The target is primosomal replication protein N from Betaproteobacteria.

Target sequence: MNRVDLIAHVEEISPLRYTPSGLPVVEFRLIHESETEEAGIVRKVRLNLKSIAVGILAEKLIRQPLHTSLLFSGFLASGKNSKSVIFHIHSYQTVS

Starting antibody Fv, numbered sequentially along each chain: VH: QVQLQQSGPELEKPGASVKISCKASGYTDDNFAFNWVKQSHGKSLEWIGLIDYATGETSYNQKFRGKATLTVDKSSSTAYMDLLSLTSEDSAVYFCAREDIFDTKFDYWGSGTPVTVSS VL: DIELTQSPAIMSASPGEKVTMTCSASSSDSPIHWYQQKSGTSPKRWIYDVSKLESGVPGRFSGSGSGNSYSLTISSVEAEDDATYYCQQGRQLPATFGSGTKVEIK

A model of the two together, with the target as the first chain:
Amino acid sequence: MNRVDLIAHVEEISPLRYTPSGLPVVEFRLIHESETEEAGIVRKVRLNLKSIAVGILAEKLIRQPLHTSLLFSGFLASGKNSKSVIFHIHSYQTVS
Amino acid sequence: QVQLQQSGPELEKPGASVKISCKASGYTDDNFAFNWVKQSHGKSLEWIGLIDYATGETSYNQKFRGKATLTVDKSSSTAYMDLLSLTSEDSAVYFCAREDIFDTKFDYWGSGTPVTVSS
Amino acid sequence: DIELTQSPAIMSASPGEKVTMTCSASSSDSPIHWYQQKSGTSPKRWIYDVSKLESGVPGRFSGSGSGNSYSLTISSVEAEDDATYYCQQGRQLPATFGSGTKVEIK
């Protein structure tokens, strides 16, 4: 299983671009901040995660206001050089 | 070096279905889409649709909705196209082509799968 | 759907001649890609994003255009350029192709 649910806001978002066939793509950065317990200690977590959306979702996301916290769902995959990680979103929704 | 290997020629009767395959090798990540293209003899190229390899999400040319179904099997690195309710108008060469989501400099095509529908 | 109209459908040229073919798009500012297809083979992308040559494409090929009108030019044709050339738009789905320009080298 490779499923990630992440509450985050969009920090940087690229202009909408298209693959050679015309498939819409947007690349963006998700910022997540939280506190979690690890080994009995509360730790502050900040994550800056390279992300992509493709197709109709890309067109929808480009219209989303920046800095709004949303619940993103998707999966993680390796980037081009196999050492980088990219979050592929397949949906997002409001948090409250 | 990315390579696409398509399944061999098909000969079918009207009303039958056929499943053709496109196996990818030599890639290092899942950030690409398979495109399928039809070429009838003496005619131009028609885009059928695409499937995102990572998500399985599809987009179809409306002309082929109900005719073509695209799937991927990540365990075998293979994309499939099912053609339903074959008629003589479906006789063509069918190409798979791969495009990268991030890097538009690369374009990879299979050698094509001829499909012949005869009565 | 974005319609592409290629012209001419067929042309003949002798080695060394300059040839130009056109692709008209029904929607402005479409990224145009060009494919070369030789008889019995799969299409091969030749020029992408209007003017960028694929790796290994001879320098005698060039692409240009903007708005609704795009061209592929071969400055001095060679026998190996005998093929059909298709334009394709990459601005919106469905992807669409022109009907092709067949170049015959004599």

All structures and outcomes here are computed predictions, and none comes from a laboratory measurement.

## Trial 1: VH 100

Q: VH Asp100, in CDR-H3, forms a salt bridge with target Lys80. What happens on changing aspartate 100 to leucine?

A: Predicted affinity decreases sharply, and the starting design remains the incumbent, the best so far. The variant has no reliable modelled pose. Leucine probably suffers from placing a hydrophobic group near the lysine while removing its only salt bridge in this design.

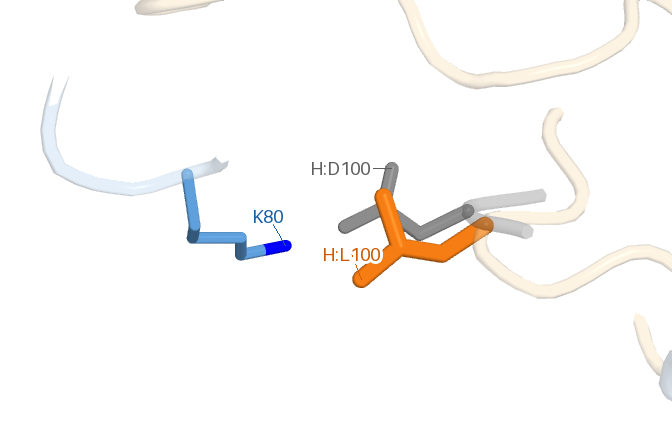
VH aspartate 100 to leucine, overlaid on the earlier pose, with the old side chain gray, the new one orange and target Lys80 blue. Here and below, any dashes link polar atoms that lie close in one sampled model; the description keeps to bonds found in a majority of the models.

## Trial 2: VH 54

Q: VH Ala54, in CDR-H2, rests against target Phe75. How does alanine 54 to glutamate fare?

A: There is a large decrease in predicted affinity, so alanine stays. No dependable complex emerges, but a long, charged side chain plausibly fits poorly where a methyl group meets an aromatic ring.

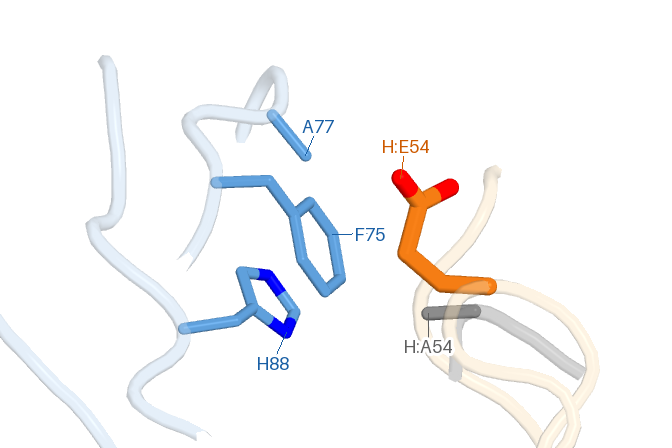
VH alanine 54 to glutamate on the earlier pose, with target Phe75, Ala77 and His88.

## Trial 3: VH 50 and VL 91

Q: VH Leu50 in CDR-H2 touches target Leu23, while VL Arg91 in CDR-L3 lies against target Tyr18 and hydrogen-bonds to it. What follows from leucine 50 to isoleucine together with arginine 91 to isoleucine?

A: Predicted affinity decreases greatly, and neither substitution is kept. The pose becomes uncertain. Isoleucine cannot supply arginine's hydrogen bond, and its branching may disturb the fit at VH 50, so either change could be responsible.

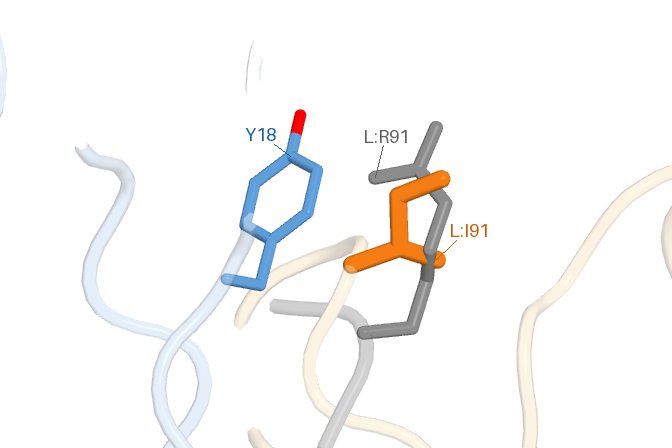
VL arginine 91 to isoleucine beside target Tyr18.

## Trial 4: VH 101 and 104

Q: In CDR-H3, VH Ile101 contacts target Val25 and hydrogen-bonds through its backbone to target Arg17, while VH Thr104 sits against target Pro20. What do isoleucine 101 to phenylalanine and threonine 104 to asparagine do together?

A: Predicted affinity increases, making this the incumbent. Phe101 keeps the backbone bond and now meets target Leu23 and Val54, whereas Asn104 only grazes Pro20. Elsewhere, VH Asp103 gains a salt bridge with target Lys80, VH Phe106 settles against Pro20, and VL His33 loses its hydrogen bond to that proline's backbone. The aromatic ring may fill the hydrophobic patch better, though neither substitution is tested alone.

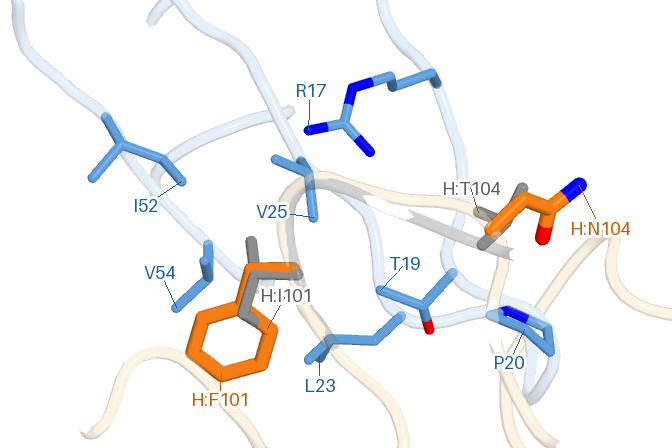
VH isoleucine 101 to phenylalanine and threonine 104 to asparagine, with target Arg17, Pro20, Leu23, Val25 and Val54.

## Trial 5: VH 50 and VL 91

Q: VH Leu50 still touches target Leu23, and VL Arg91 still contacts and hydrogen-bonds to target Tyr18. What about leucine 50 to phenylalanine with arginine 91 to tyrosine?

A: The pair decreases predicted affinity steeply and is discarded. With no trustworthy pose, the cause is open: the rigid rings may crowd their neighbours, or tyrosine may fail to reproduce arginine's bonding geometry.

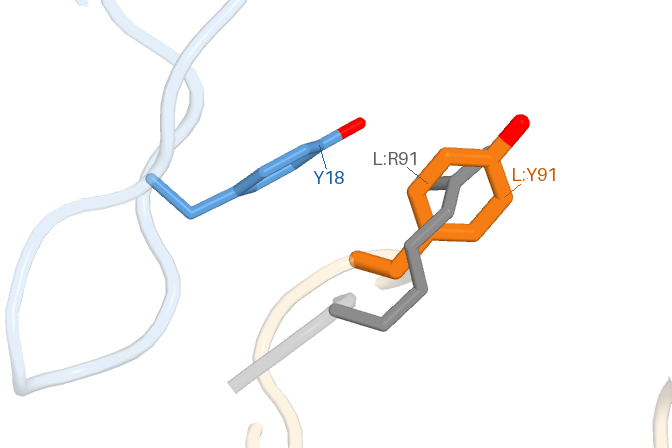
VL arginine 91 to tyrosine beside target Tyr18.

## Trial 6: VH 50 and 99

Q: VH Glu99, in CDR-H3, hydrogen-bonds to target Thr19 and Ser21 and touches Pro20 between them. VH Leu50 contacts target Leu23. What is the effect of leucine 50 to glycine plus glutamate 99 to lysine?

A: Predicted affinity decreases by a wide margin, and the incumbent stands. The antibody cannot be placed with confidence. Lysine reverses the charge and cannot accept hydrogen bonds as glutamate does, while glycine removes a hydrophobic side chain. Both could contribute.

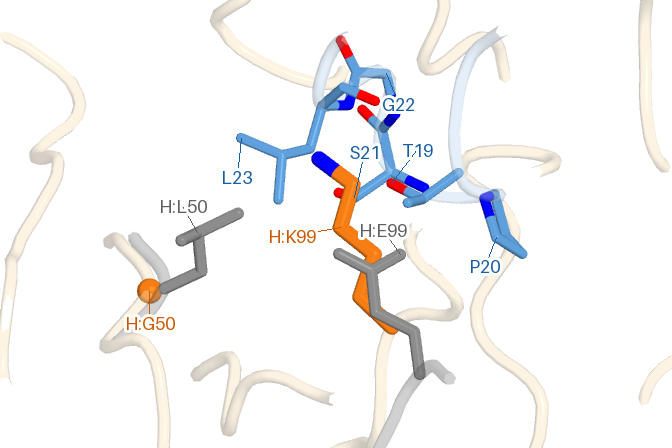
VH glutamate 99 to lysine and leucine 50 to glycine on the earlier pose, with target Thr19 through Leu23.

## Trial 7: VH 106

Q: VH Phe106, in CDR-H3, leans on target Pro20. What results from phenylalanine 106 to glutamate?

A: A large increase in predicted affinity makes this the incumbent. Glu106 forms a salt bridge with target Lys80. VH Asn104 now fits against Pro20 and hydrogen-bonds to the backbone of target Tyr18, and VL His33 recovers its bond to the Pro20 backbone. The gain likely combines charge pairing with better seating of the target loop once the bulky ring is gone.

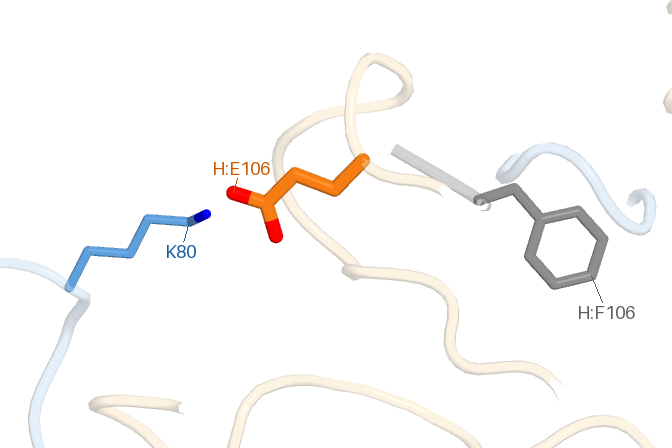
VH phenylalanine 106 to glutamate near target Lys80, with the old binder overlaid on the new pose.

## Trial 8: VH 55 and VL 90

Q: VH Thr55 in CDR-H2 contacts target Phe75, and VL Gly90 in CDR-L3 skims target Tyr18 through Gly22. How does the design respond to threonine 55 to alanine with glycine 90 to proline?

A: Its predicted affinity decreases markedly, so both are dropped. No convincing pose is found. Proline may distort or crowd the antibody loop where it passes the target, and alanine offers Phe75 less surface, but their effects cannot be separated.

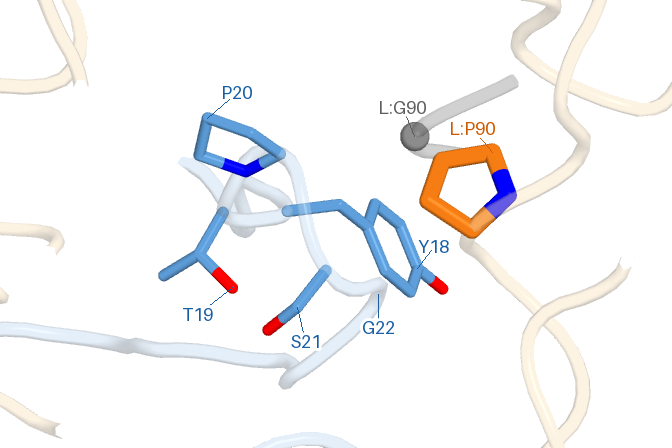
VL glycine 90 to proline alongside target Tyr18 through Gly22.

## Trial 9: VH 50 and VL 90

Q: VH Leu50 meets target Leu23, and VL Gly90 lightly brushes target Tyr18 through Gly22. What comes of leucine 50 to proline and glycine 90 to tyrosine?

A: Predicted affinity decreases heavily, leaving the incumbent in place. The arrangement of the complex is unresolved. There may be no room for tyrosine beside the target loop, and proline could disrupt the backbone of CDR-H2.

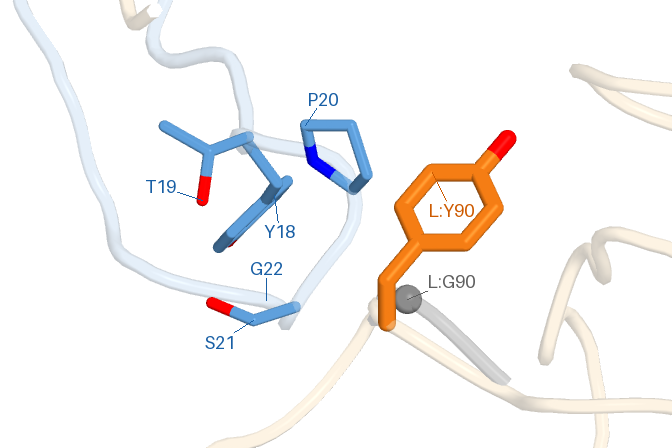
VL glycine 90 to tyrosine on the earlier pose, with target Tyr18 through Gly22.

## Trial 10: VH 29 and VL 93

Q: VH Asp29 in CDR-H1 makes glancing contact with target Ser78, Gly79 and Lys80. VL Leu93 in CDR-L3 covers target Ser21, Gly22 and Leu23. What happens with aspartate 29 to serine and leucine 93 to threonine?

A: The result is a large decrease in predicted affinity, and neither is retained. No reliable pose shows why. Threonine may be too short and polar to replace leucine's packing, although the serine could share the blame.

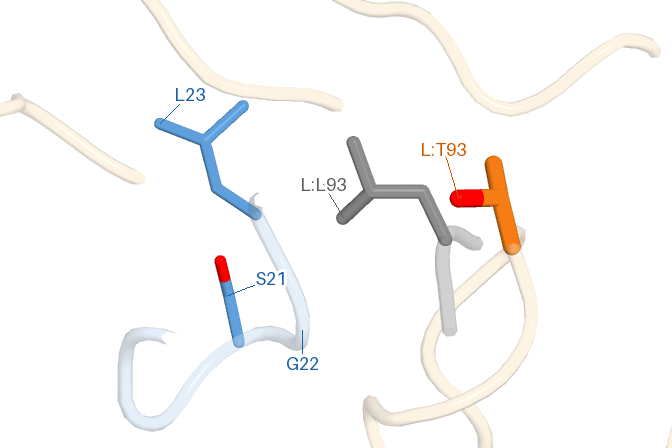
VL leucine 93 to threonine on the earlier pose, with target Ser21, Gly22 and Leu23.

## Trial 11: VH 102

Q: VH Phe102, in CDR-H3, nestles against target Glu27, Ile52 and Ile86. What does phenylalanine 102 to tyrosine do?

A: Predicted affinity is essentially unchanged, so the incumbent stays. Tyr102 contacts target Ile52, Gly79, Lys80, Ile86 and His88, hydrogen-bonding to that histidine and, through its own backbone, to target Arg17. These gains may merely offset the lost Glu27 contact and the cost of burying a hydroxyl.

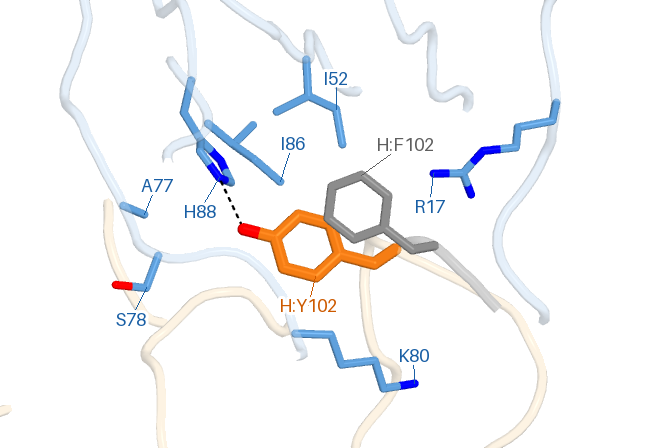
VH phenylalanine 102 to tyrosine among target Arg17, Ile52, Lys80, Ile86 and His88.

## Trial 12: VH 100 and 102

Q: VH Asp100 pairs with target Lys80, and VH Phe102 touches target Glu27, Ile52 and Ile86. What if aspartate 100 to serine accompanies phenylalanine 102 to tyrosine?

A: Predicted affinity increases, and both enter the incumbent. Ser100 gives up the salt bridge and only brushes target Thr19. Tyr102 makes the contacts seen in trial 11 and adds a hydrogen bond to the backbone of target Ser78.

Since tyrosine alone is neutral, serine appears to matter, by itself or in partnership. With other acidic residues available to Lys80, a small polar side chain may let the loop settle. The leucine of trial 1 is bulkier and is tried before VH Glu106 is present.

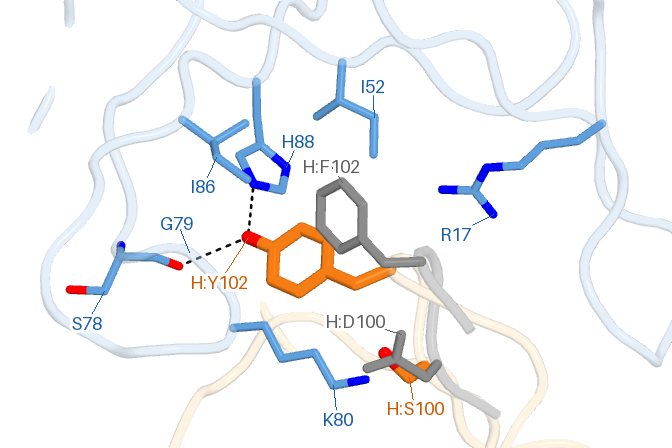
VH phenylalanine 102 to tyrosine and aspartate 100 to serine, with target Arg17, Ile52, Ser78, Lys80 and His88.

## Trial 13: VL 29 and 31

Q: VL Asp29 and Pro31, in CDR-L1, have no consistent contact with the target. What is the outcome of aspartate 29 to asparagine with proline 31 to tyrosine?

A: Predicted affinity holds about level, and the pair is not carried forward. Tyr31 reaches target Tyr18, while Asn29 still has no regular partner. The added contact may be too peripheral to matter.

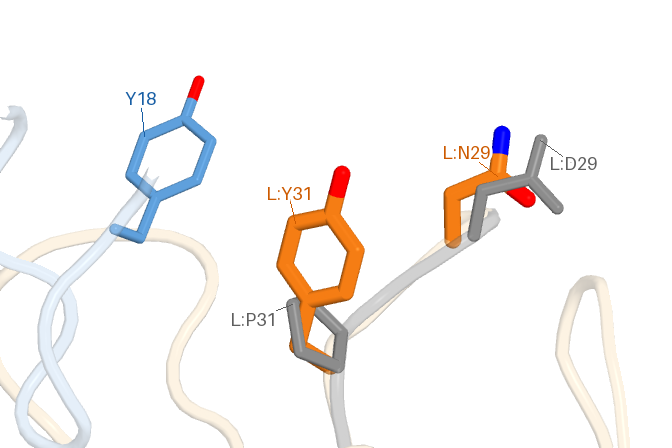
VL proline 31 to tyrosine and aspartate 29 to asparagine, with target Tyr18.

## Trial 14: VH 29 and 31

Q: In the incumbent's CDR-H1, VH Asp29 has no persistent target contact, and VH Asn31 rests on target His88. How do aspartate 29 to tyrosine and asparagine 31 to glycine fare?

A: Together they increase predicted affinity and are adopted. Tyr29 lies against target Gly79 and Lys80, while Gly31 scarcely reaches His88. VH Asp103 gains packing against Lys80, and the VH Glu106 salt bridge to it, which had lapsed, returns. VH Tyr102 loses its bond to target Ser78. Closer enclosure of the lysine is a plausible cause, though neither substitution can be credited alone.

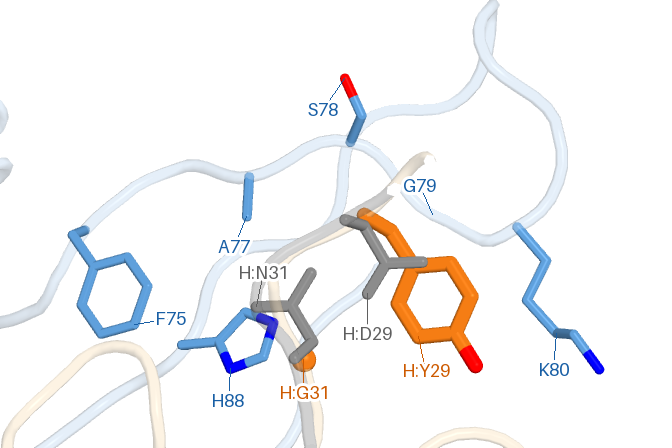
VH asparagine 31 to glycine and aspartate 29 to tyrosine, with target Ser78, Gly79, Lys80 and His88.

## Trial 15: VH 106

Q: VH Glu106 forms a salt bridge with target Lys80. What follows from glutamate 106 to aspartate?

A: Little changes in predicted affinity, and glutamate is kept. Asp106 makes the same bridge, suggesting that charge matters more here than exact length.

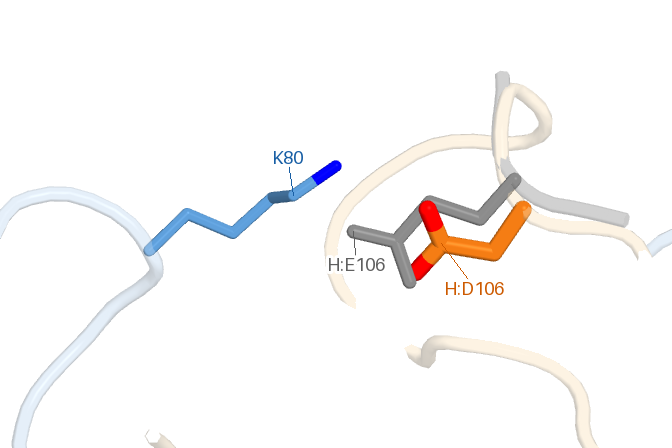
VH glutamate 106 to aspartate beside target Lys80.

## Trial 16: VH 99

Q: VH Glu99 touches target Thr19 and Pro20 and hydrogen-bonds to target Thr19 and Ser21, including the serine's backbone. What does glutamate 99 to histidine do?

A: Predicted affinity decreases drastically, so glutamate remains. No credible pose results. Histidine probably cannot reproduce the carboxylate's hydrogen-bond network, a reading that also fits the lysine in trial 6.

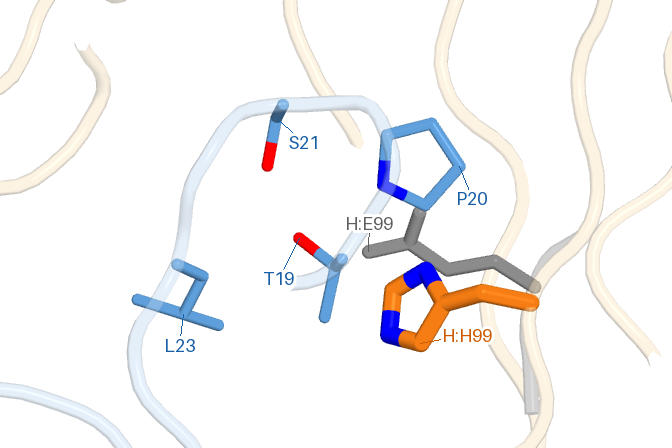
VH glutamate 99 to histidine, with target Thr19, Pro20, Ser21 and Leu23.

## What the predictions favor

The best design comes from trial 14, with predicted affinity far above that of the start. Its substitutions, all in VH, give Tyr29, Gly31, Ser100, Phe101, Tyr102, Asn104 and Glu106.

Final sequence: VH: QVQLQQSGPELEKPGASVKISCKASGYTYDGFAFNWVKQSHGKSLEWIGLIDYATGETSYNQKFRGKATLTVDKSSSTAYMDLLSLTSEDSAVYFCARESFYDNKEDYWGSGTPVTVSS VL: DIELTQSPAIMSASPGEKVTMTCSASSSDSPIHWYQQKSGTSPKRWIYDVSKLESGVPGRFSGSGSGNSYSLTISSVEAEDDATYYCQQGRQLPATFGSGTKVEIK

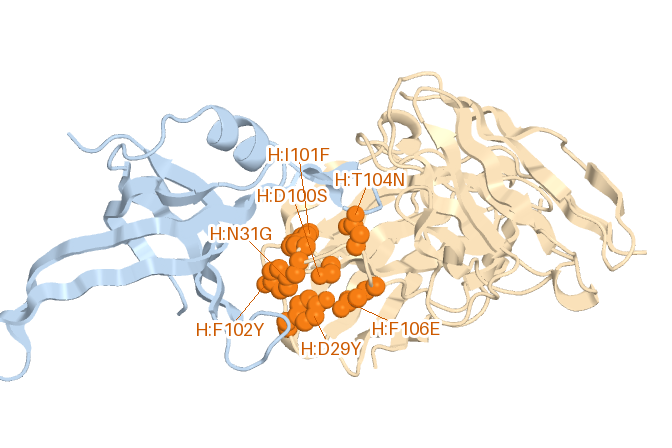
The final complex, with the target pale blue, the binder pale orange and side chains that differ from the start as orange spheres.

The predictions favor a binder that holds both the target's Tyr18 to Leu23 segment and its Lys80 loop. The clearest evidence supports glutamate at VH 99, bonding to target Thr19 and Ser21, and either acidic residue at VH 106, facing Lys80. Phenylalanine or tyrosine at VH 102 covers target Ile52 and Ile86, and the tyrosine is favored alongside a small, polar Ser100. VH Phe101 with Asn104, and VH Tyr29 with Gly31, are supported as pairs.

The predictions also favor keeping VH Leu50 and VL Leu93 against target Leu23, compact VH Ala54 and Thr55 against target Phe75, VL Arg91 on target Tyr18, and tiny VL Gly90 beside the target loop. Except for Ala54, that evidence comes from combined substitutions. They disfavor glutamate at VH 54, replacing VH Glu99 and, at least in the starting design, leucine at VH 100. An added contact does not by itself guarantee higher predicted affinity.